# A minibinder against a Ligilactobacillus GT2 glycosyltransferase

The surface covered by this binder centred on two strands of the target, a GT2 family glycosyltransferase from Ligilactobacillus, and extended over the neighbouring helices and an aspartate-rich loop. One strand presented a tryptophan. The other presented an isoleucine and a lysine, just before the tyrosine that ended the chain.

Target sequence, possibly a single domain of the enzyme: MVKVSIGVPVYNVEVYLRECLDSIMNQTFKDFEVIMVDNGSTDNSFNICQEYVARDKRFKLIHQENKGLAGARNTCLKYMHSEYTTWIDSDDVVNNNYLERLLTVQAETGADIVKY

Starting minibinder, 67 residues: RPARRREPDADTDNFLVAPPAGVDMTVRETNARPLVEIDRLRGELTVAEIVREFAAKNGLAFAELPQ

Predicted structure:
């Protein structure tokens, strides 16, 4: 069982998605899974998600009809297998130490929620 | 065409939820409720403020990374 489940809701973000997913793939902390939920995208987003599933086994993809952002997030939660969870917006790029920093602060403080 | 900022900040949806110790509460509930508040209050409060208030209201310990 991986340490962290990352939820990535995806809807019509083809312009930004590769940079986002690259930043996740290149994390210094390695023991994670990514649950990408394509929420009925009409652009190239779904195909881009499929590329990352093929490149890296930590990436998993669920495709569904558009159910709003909340619906996509609920689907992410349904497929997550880890007790530690975090979210990354599909139009953001995160630093390569994103997971490491969050987990370090959680370990030091014992917090239930750590905000980056 | 520039990528969005490389570091999350107080206004991004970036938070970690650890398994609640000694509480019979699902990780799903702890995740879903702050996200609803974020959708409602974005622009009025930062995400950090929203999640901090949610944690306080529900007796959850909250920490924030310095920026």
């Amino acid at each position: 069982m991986v340490k962290v489940s990352i939820g990535v809701p995806v809807y019509n973000v083809e312009v930004y998605l590769r940079e986002c997913l690259d930043s996740i793939m290149n994390q210094t902390f390695k023991d994670f899974e990514v649950i990408m939920v394509d929420n009925g995208s009409t652009d190239n987003s779904f195909n881009i998600c499929q590329e990352y599933v093929a490149r890296d086994k930590r990436f998993k993809l669920i495709h569904q009809e558009n159910k709003g952002l909340a619906g996509a997030r609920n689907t992410c939660l349904k497929y997550m297998h880890s007790e530690y969870t975090t979210w990354i917006d599909s139009d953001d790029v995160v630093n390569n130490n994103y997971l490491e920093r969050l987990l370090t602060v959680q370990a030091e403080t014992g917090a239930d929620i750590v905000k980056y | 065409r520039p990528a969005r900022r490389r570091e999350p900040d107080a206004d991004t949806d970036n938070f970690l939820v650890a398994p609640p110790a000694g509480v019979d509460m699902t990780v799903r509930e702890t995740n879903a409720r702050p996200l609803v508040e974020i959708d409602r209050l974005r622009g009025e409060l930062t995400v950090a403020e929203i999640v901090r208030e949610f944690a306080a209201k529900n007796g959850l310990a909250f920490a924030e990374l310095p920026q």

The binder's first strand, Phe15 to Val17, made backbone hydrogen bonds to both target strands, while its second strand paired with target Ile113 and Lys115. Its first helix lay against target Arg73, Leu77 and Trp87, its second helix covered target Ile113 and Lys115, and its long N-terminal loop reached target Asp92 and Asn95.

Each round tested a variant of the running best and was ranked against it. All structures and outcomes here came from computed predictions, not from measurements of binding.

## The N-terminal loop and the target's chain end

Round 1 changed binder Arg6 to Val, Leu35 to Phe and Leu65 to Val, and the variant was predicted to bind better. In the N-terminal loop, Arg6 had only grazed the target, whereas Val6 rested on target Asp92 and Tyr116 and made a backbone hydrogen bond with Val93. In the first helix, Phe35 lost the leucine's packing on target Arg73 and Trp87 in this model. Near the binder's C-terminus, Val65 kept target Arg101, Leu102 and Tyr116 but no longer reached Val105. Better anchoring of the loop was a plausible cause, although no change was isolated. All three were carried forward.

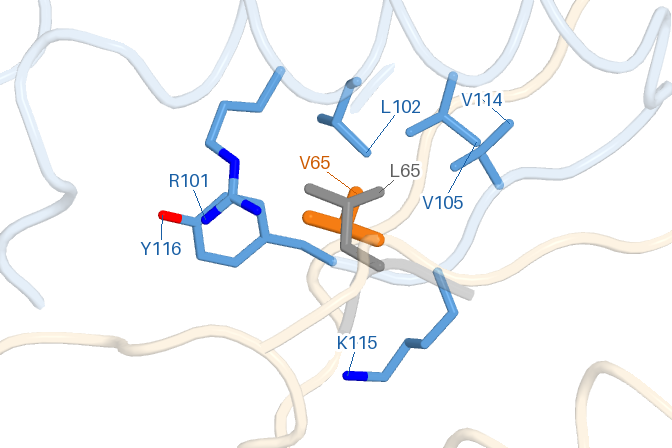
Binder Leu65 to Val near target Arg101, Leu102, Val105 and Tyr116, with the old side chain in gray, the new one in orange and target residues in blue. Throughout, dashed lines are the polar contacts of just the one model drawn; only those that persist from model to model count as bonds in the text.

Round 2 changed binder Arg5 to Gln, Ala48 to Leu and Val51 to Ser, and predicted affinity was lower. Gln5 kept the hydrogen bond to target Asn95 and added contact with Val93. In the second helix, however, Leu48 lost the alanine's contact with target Lys115, and Ser51 scarcely reached target Ile113, which the valine had covered. The loss of nonpolar packing may have outweighed the gain in the loop.

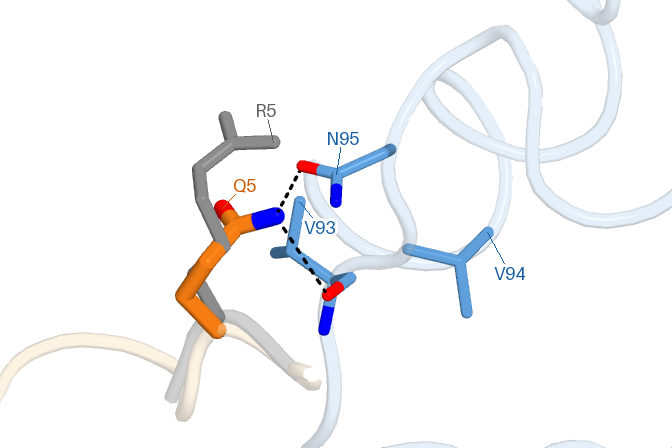
Binder Arg5 to Gln beside target Val93, Val94 and Asn95.

In round 3, binder Ala10 to Tyr was inferior by the score. The backbone of this loop alanine had hydrogen-bonded to target Lys115, but the tyrosine made only marginal contact there. The large ring probably made the loop sit differently without finding useful packing of its own.

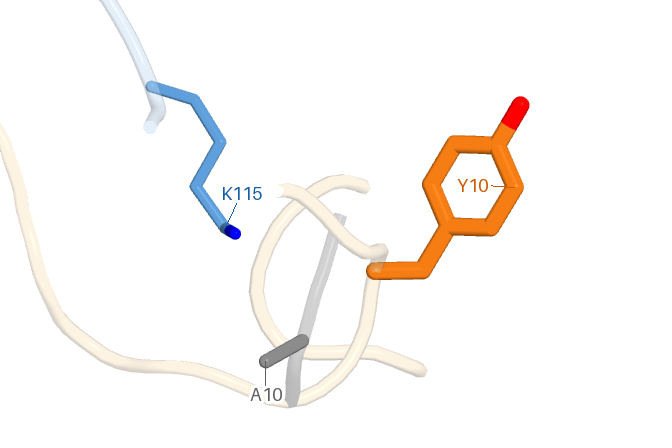
Binder Ala10 to Tyr near target Lys115, with the old binder laid onto the new pose.

In round 4, binder Asp9 to Gly gave a much higher predicted affinity. Both residues made the same backbone hydrogen bond with target Tyr116, so the contacts did not explain the gain. Glycine can adopt backbone angles that strain other residues and may have eased the loop's path, or removing a negative charge may have helped. This variant became the running best.

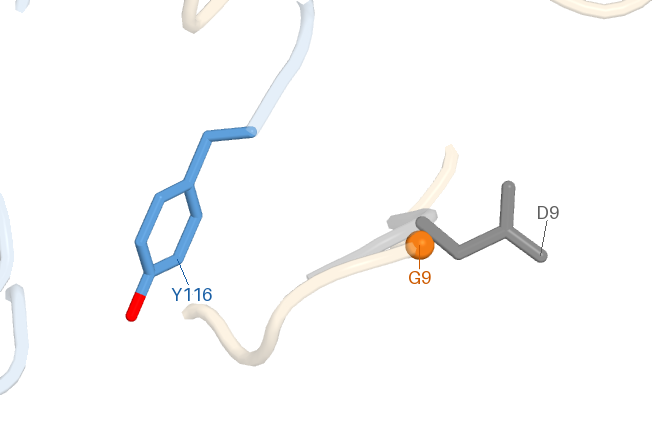
Binder Asp9 to Gly beside target Tyr116.

Round 5 changed binder Ala48 to Asp, and the modelled interface deteriorated. The aspartate lay against target Lys115 as the alanine had, but formed no salt bridge, and neighbouring binder Val47 lost its contact with that lysine. The second helix apparently gained nothing from an opposite charge here, perhaps because a carboxylate is costly to shield from water when left unpaired.

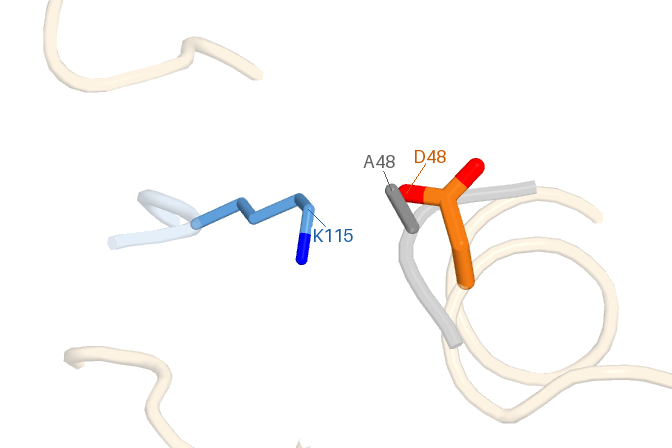
Binder Ala48 to Asp beside target Lys115.

Round 6 changed binder Glu7 to Leu, which was predicted to be severely damaging. Glu7 had hydrogen-bonded to target Asn95, something a leucine side chain cannot do, and Leu7 found no lasting partner. The binder shifted, its Arg4 losing target Asp92 and Val93 and its Arg5 losing target Asn95. New contacts from binder Pro20 and Val27 did not compensate. The glutamate therefore seemed to help hold this whole stretch of loop in place.

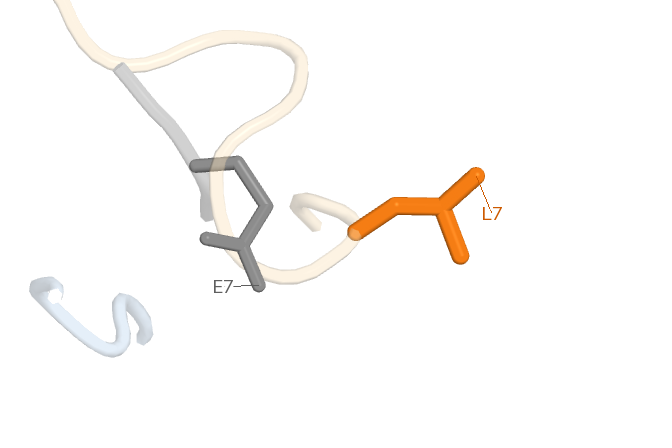
Binder Glu7 to Leu, with the old binder laid onto the new pose and no target residue near enough to draw.

Round 7 combined binder Val6 to Glu, Asn14 to Pro and Val27 to Pro, and the variant was predicted to bind far worse. It could not be placed reliably on the target, so its contacts were unknown. Asn14 had hydrogen-bonded to the backbones of target Trp87 and Tyr116, and proline lacks both its side-chain amide and its backbone NH. Glu6 put an acid where valine had touched target Asp92. Val27 had no lasting target contact, but a proline there might have disturbed the first helix. Any of these could have contributed.

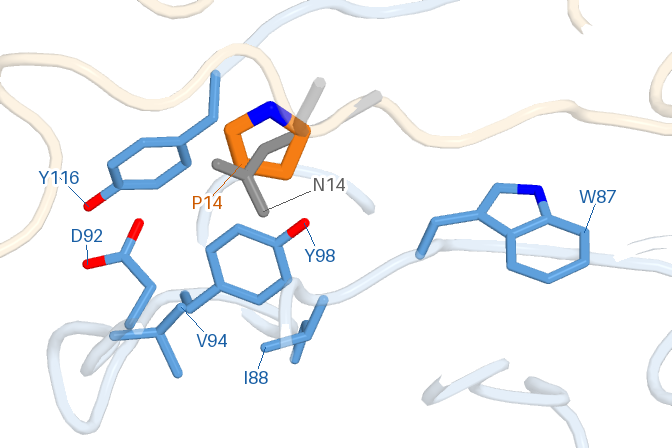
Binder Asn14 to Pro, shown with target Trp87, Tyr98 and Tyr116.

## The first helix and the loop before it

Round 8 changed binder Pro34 to Leu, and the variant was predicted to bind far better. Both side chains only brushed target Ile113, so direct contact did not account for the result. Position 34 lay in the first helix, where proline would interrupt backbone hydrogen bonding, and leucine probably let the helix form more regularly. In keeping with that idea, binder Val27 gained packing on target Thr85 and binder Arg28 on target Lys78. Leu34 joined the running best.

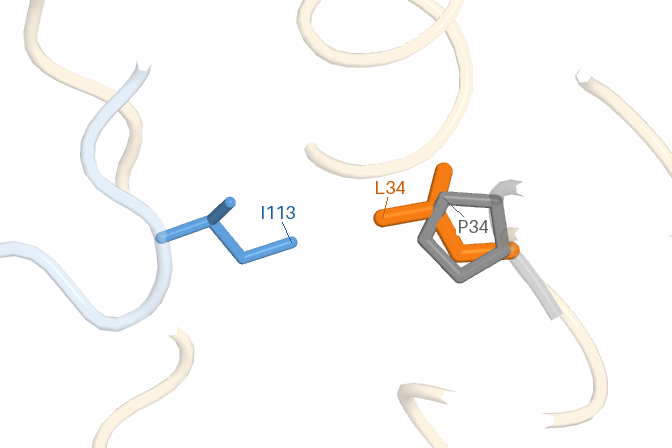
Binder Pro34 to Leu near target Ile113.

Round 9 changed binder Val6 to Glu, Glu7 to Val and Arg28 to Gln, and predicted affinity fell. Glu6 gave up the valine's contacts with target Asp92, Val93 and Tyr116, and Val7 lost the hydrogen bond to target Asn95. In the first helix, Gln28 lost the arginine's packing on target Leu77 and Lys78. The loop rearranged, with binder Arg4 now forming a salt bridge to target Asp89. Loss of the loop's anchors was a likely cause, as in round 6, though this variant could not separate the changes.

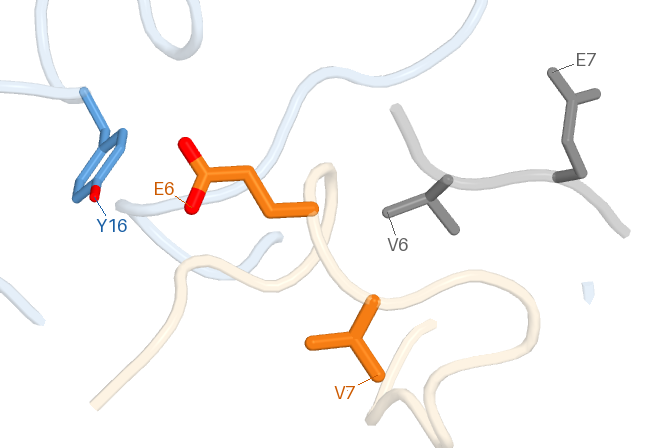
Binder Val6 to Glu and Glu7 to Val near target Tyr16, with the old binder laid onto the new pose.

In round 10, binder Ala10 to Glu, Asp13 to Ile and Glu64 to Leu were together predicted to be tolerated, with no clear gain. Asp13, in the loop, had formed a salt bridge with target Arg73 while lying close to the like charge of target Asp89. Ile13 exchanged both for packing on target Trp87, Ile88 and Asp89, possibly an even trade. Glu10 kept the backbone bond to target Lys115, and Leu64 in the second strand settled against that lysine. The running best stayed as it was.

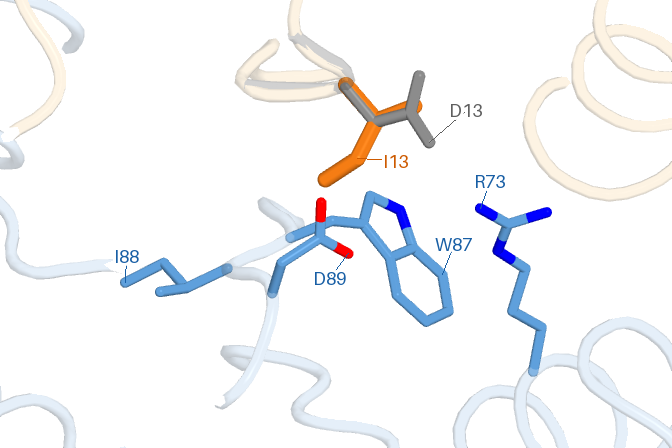
Binder Asp13 to Ile among target Arg73, Trp87, Ile88 and Asp89.

## The paired strands and their borders

Round 11 changed binder Ala10 to Ser, Arg28 to Gln and Phe62 to Tyr, and predicted affinity was about the same. Ser10 preserved the backbone bond to target Lys115, as glutamate had and tyrosine had not. In the second strand, Tyr62 lay against that lysine just as phenylalanine had, suggesting room for the added hydroxyl. Gln28 again made little contact with target Leu77. None of the changes was kept.

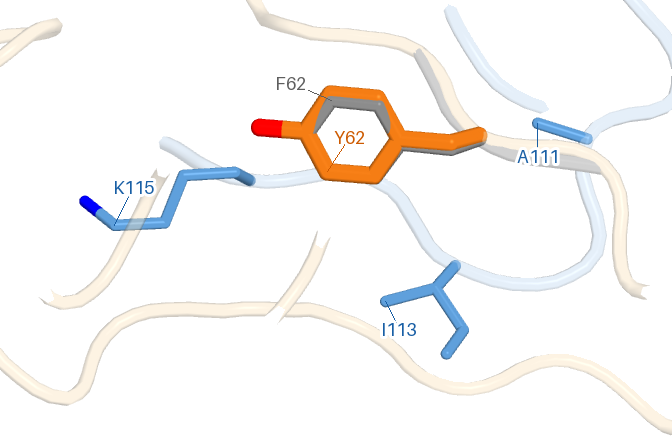
Binder Phe62 to Tyr near target Ala111, Ile113 and Lys115.

In round 12, binder Ala63 to Tyr was level with the running best by the score and was not adopted. The tyrosine retained the backbone bonds to target Ile113 and Lys115 and the packing on Thr109, and it also reached Ala111. This strand position seemed to contribute mainly through its backbone, with little to gain from a larger side chain.

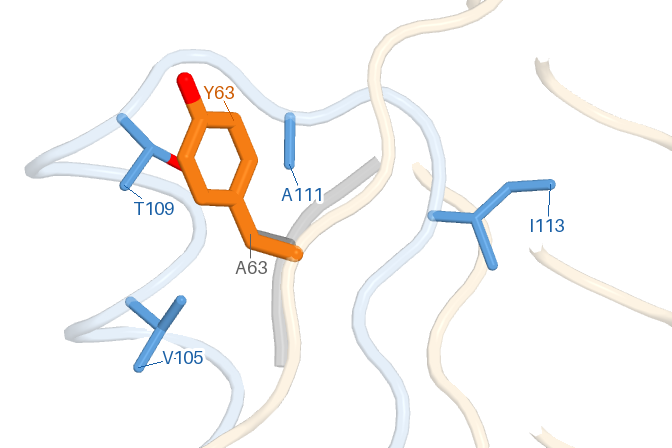
Binder Ala63 to Tyr near target Val105, Thr109, Ala111 and Ile113.

Round 13 changed binder Asn14 to Val, Ala63 to Ile and Pro66 to Val, and the variant was predicted to bind worse. Val14 still touched target Tyr98 and bonded with Tyr116, but lost the asparagine's hydrogen bond to the backbone of target Trp87. Ile63 kept the strand pairing and added target Val105 and Ala111. Val66 kept a backbone bond to target Arg101, although binder Val65 lost its packing on target Arg101 and Leu102. Either the missing polar bond or the looser tail could have explained the decline.

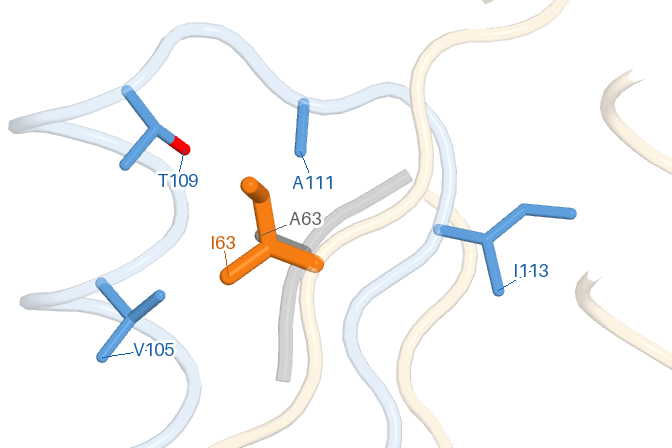
Binder Ala63 to Ile near target Val105, Thr109, Ala111 and Ile113.

Round 14 combined binder Asn14 to Met, Leu16 to Asp and Ala63 to Leu, and the modelled interface deteriorated sharply. Leu16 had occupied a largely nonpolar site formed by target Tyr84, Leu102, Leu103 and Gln106. Asp16 hydrogen-bonded to target Thr86 but left much of that site uncovered and brought a charge against Leu102. Met14 touched target Trp87 without the asparagine's hydrogen bonds, and binder Gly9 and Ala10 lost their backbone bonds to the target. Leu63 made the same contacts as alanine, so positions 14 and 16 were the likelier causes.

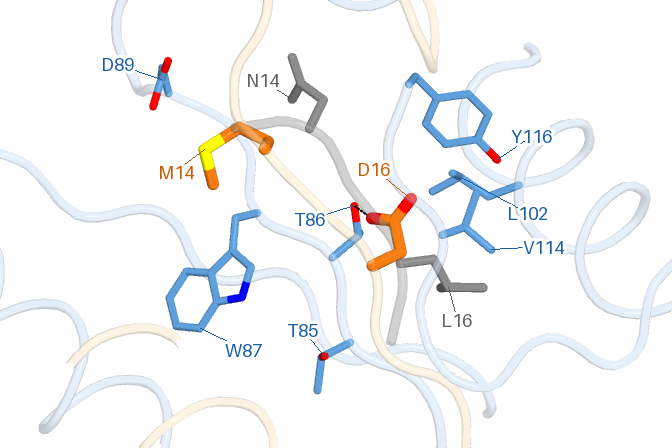
Binder Leu16 to Asp and Asn14 to Met, shown with target Thr86, Trp87, Leu102 and Tyr116.

Round 15 changed binder Val6 to Met, Pro20 to Lys and Val27 to Arg, giving a variant that was inferior by the score. Met6 kept target Asp92 and Val93 but lost Tyr116. Lys20, in the loop after the first strand, gained contact with target Asp112, while binder Ala21 lost its backbone bond to that residue. Arg27 kept the valine's packing and added a hydrogen bond to the backbone of target Ser82. The new contacts apparently did not repay the losses, though no single cause stood out.

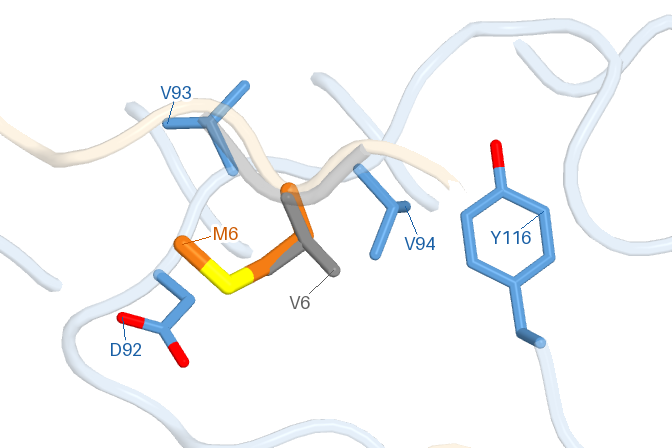
Binder Val6 to Met near target Asp92, Val93, Val94 and Tyr116.

Round 16 tested binder Arg28 to Gln alone, and it was predicted to be neutral. The arginine had lain across target Leu77 and Lys78, whereas glutamine only skimmed Leu77 and Met80. That packing thus appeared dispensable, which pointed to binder positions 6 and 7 as the source of the decline in round 9. The running best retained Arg28.

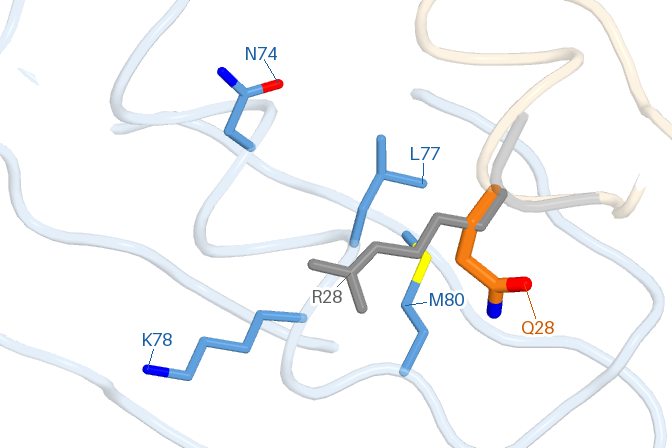
Binder Arg28 to Gln near target Asn74, Leu77, Lys78 and Met80.

Round 17 changed binder Pro19 to Arg, Val51 to Ile and Ala55 to Tyr, and predicted affinity was much lower. Just past the first strand, Pro19 had rested on target Glu83 and Tyr84, while Arg19 gained a backbone bond to Glu83 but lost the tyrosine. In the second helix, Ile51 and Tyr55 both touched more of the target around Ile113, yet binder Ala21, Val27 and Ala48 lost contacts. These exchanges did not readily explain so large a drop. The loop may have needed proline's rigidity, or the bulkier side chains may have crowded the helix.

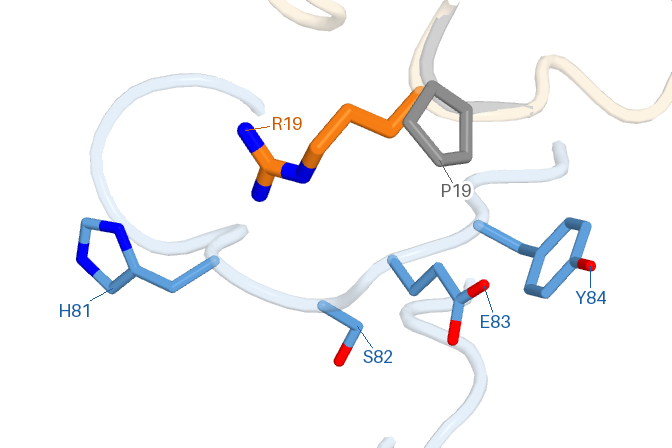
Binder Pro19 to Arg beside target His81, Ser82, Glu83 and Tyr84.

In round 18, binder Phe15 to Ile, Leu16 to Met and Ala48 to Gly left predicted binding about the same. Ile15 lost the ring's packing on target Trp87 and Ile113 but gained a backbone bond with Trp87. Met16 kept target Leu102 and Leu103 and reached Val4 in place of Tyr84 and Gln106. Unlike aspartate, it presumably still suited this nonpolar site. Gly48 had little contact with target Lys115. These changes were not carried forward.

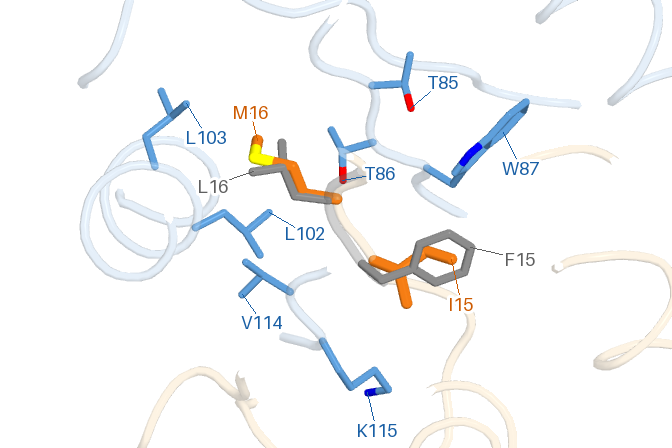
Binder Leu16 to Met and Phe15 to Ile, shown with target Trp87, Leu102, Leu103 and Lys115.

Round 19 changed binder Phe15 to Val, which was predicted to be tolerated but no improvement. Val15 kept the backbone bond to target Thr86 and the contact with Lys115, while giving up Trp87 and Ile113. Together with round 18, this suggested that a smaller, strand-favoring nonpolar residue could stand in for the ring. Phe15 remained in the running best.

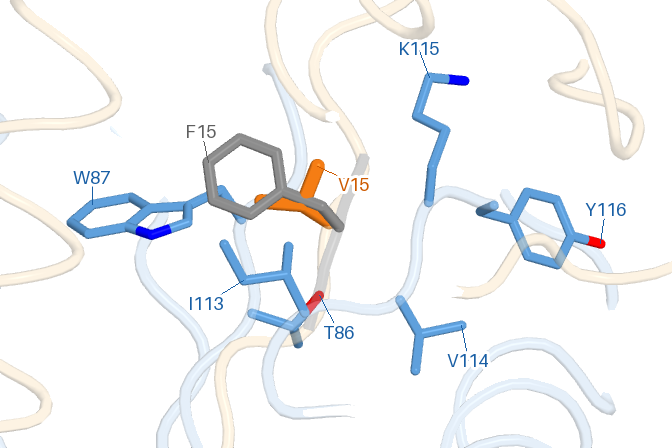
Binder Phe15 to Val among target Thr86, Trp87, Ile113 and Lys115.

## The whole interface

The best design overall came from round 8 and was predicted to bind far better than the start, with a confidently modelled interface. It carried Arg6 to Val, Asp9 to Gly, Pro34 to Leu, Leu35 to Phe and Leu65 to Val. In its model, binder Phe35 did rest on target Arg73 and Trp87.

Final sequence: RPARRVEPGADTDNFLVAPPAGVDMTVRETNARLFVEIDRLRGELTVAEIVREFAAKNGLAFAEVPQ

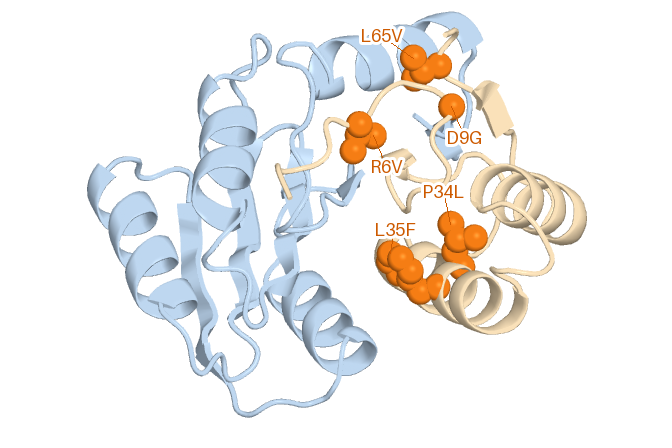
The whole final complex, with the target in pale blue, the binder in pale orange and side chains that differ from the start as orange spheres.

The predictions favored a binder that paired its backbone with both target strands, through binder positions 14 to 18 and 61 to 65. Within that frame they favored leucine or methionine at position 16, against target Leu102 and Leu103, and asparagine at 14, bonding to the backbone of target Trp87. In the loop they favored valine at 6, against target Asp92 and Tyr116. These three preferences were inferred from combined changes. Single changes gave firmer support to glutamate at 7, facing target Asn95, and to glycine at 9 and leucine at 34, which probably acted through the binder's own shape.

Binder positions 13, 15, 28, 62, 63 and 64 accepted at least some substitution without predicted gain or loss. The predictions disfavored leucine in place of Glu7, tyrosine at 10, proline at 34 and aspartate at 48. Less directly, they argued against an acid at 6 or 16, against replacing Pro19, and against making the second helix's compact nonpolar face over target Ile113 and Lys115 either bulkier or more polar.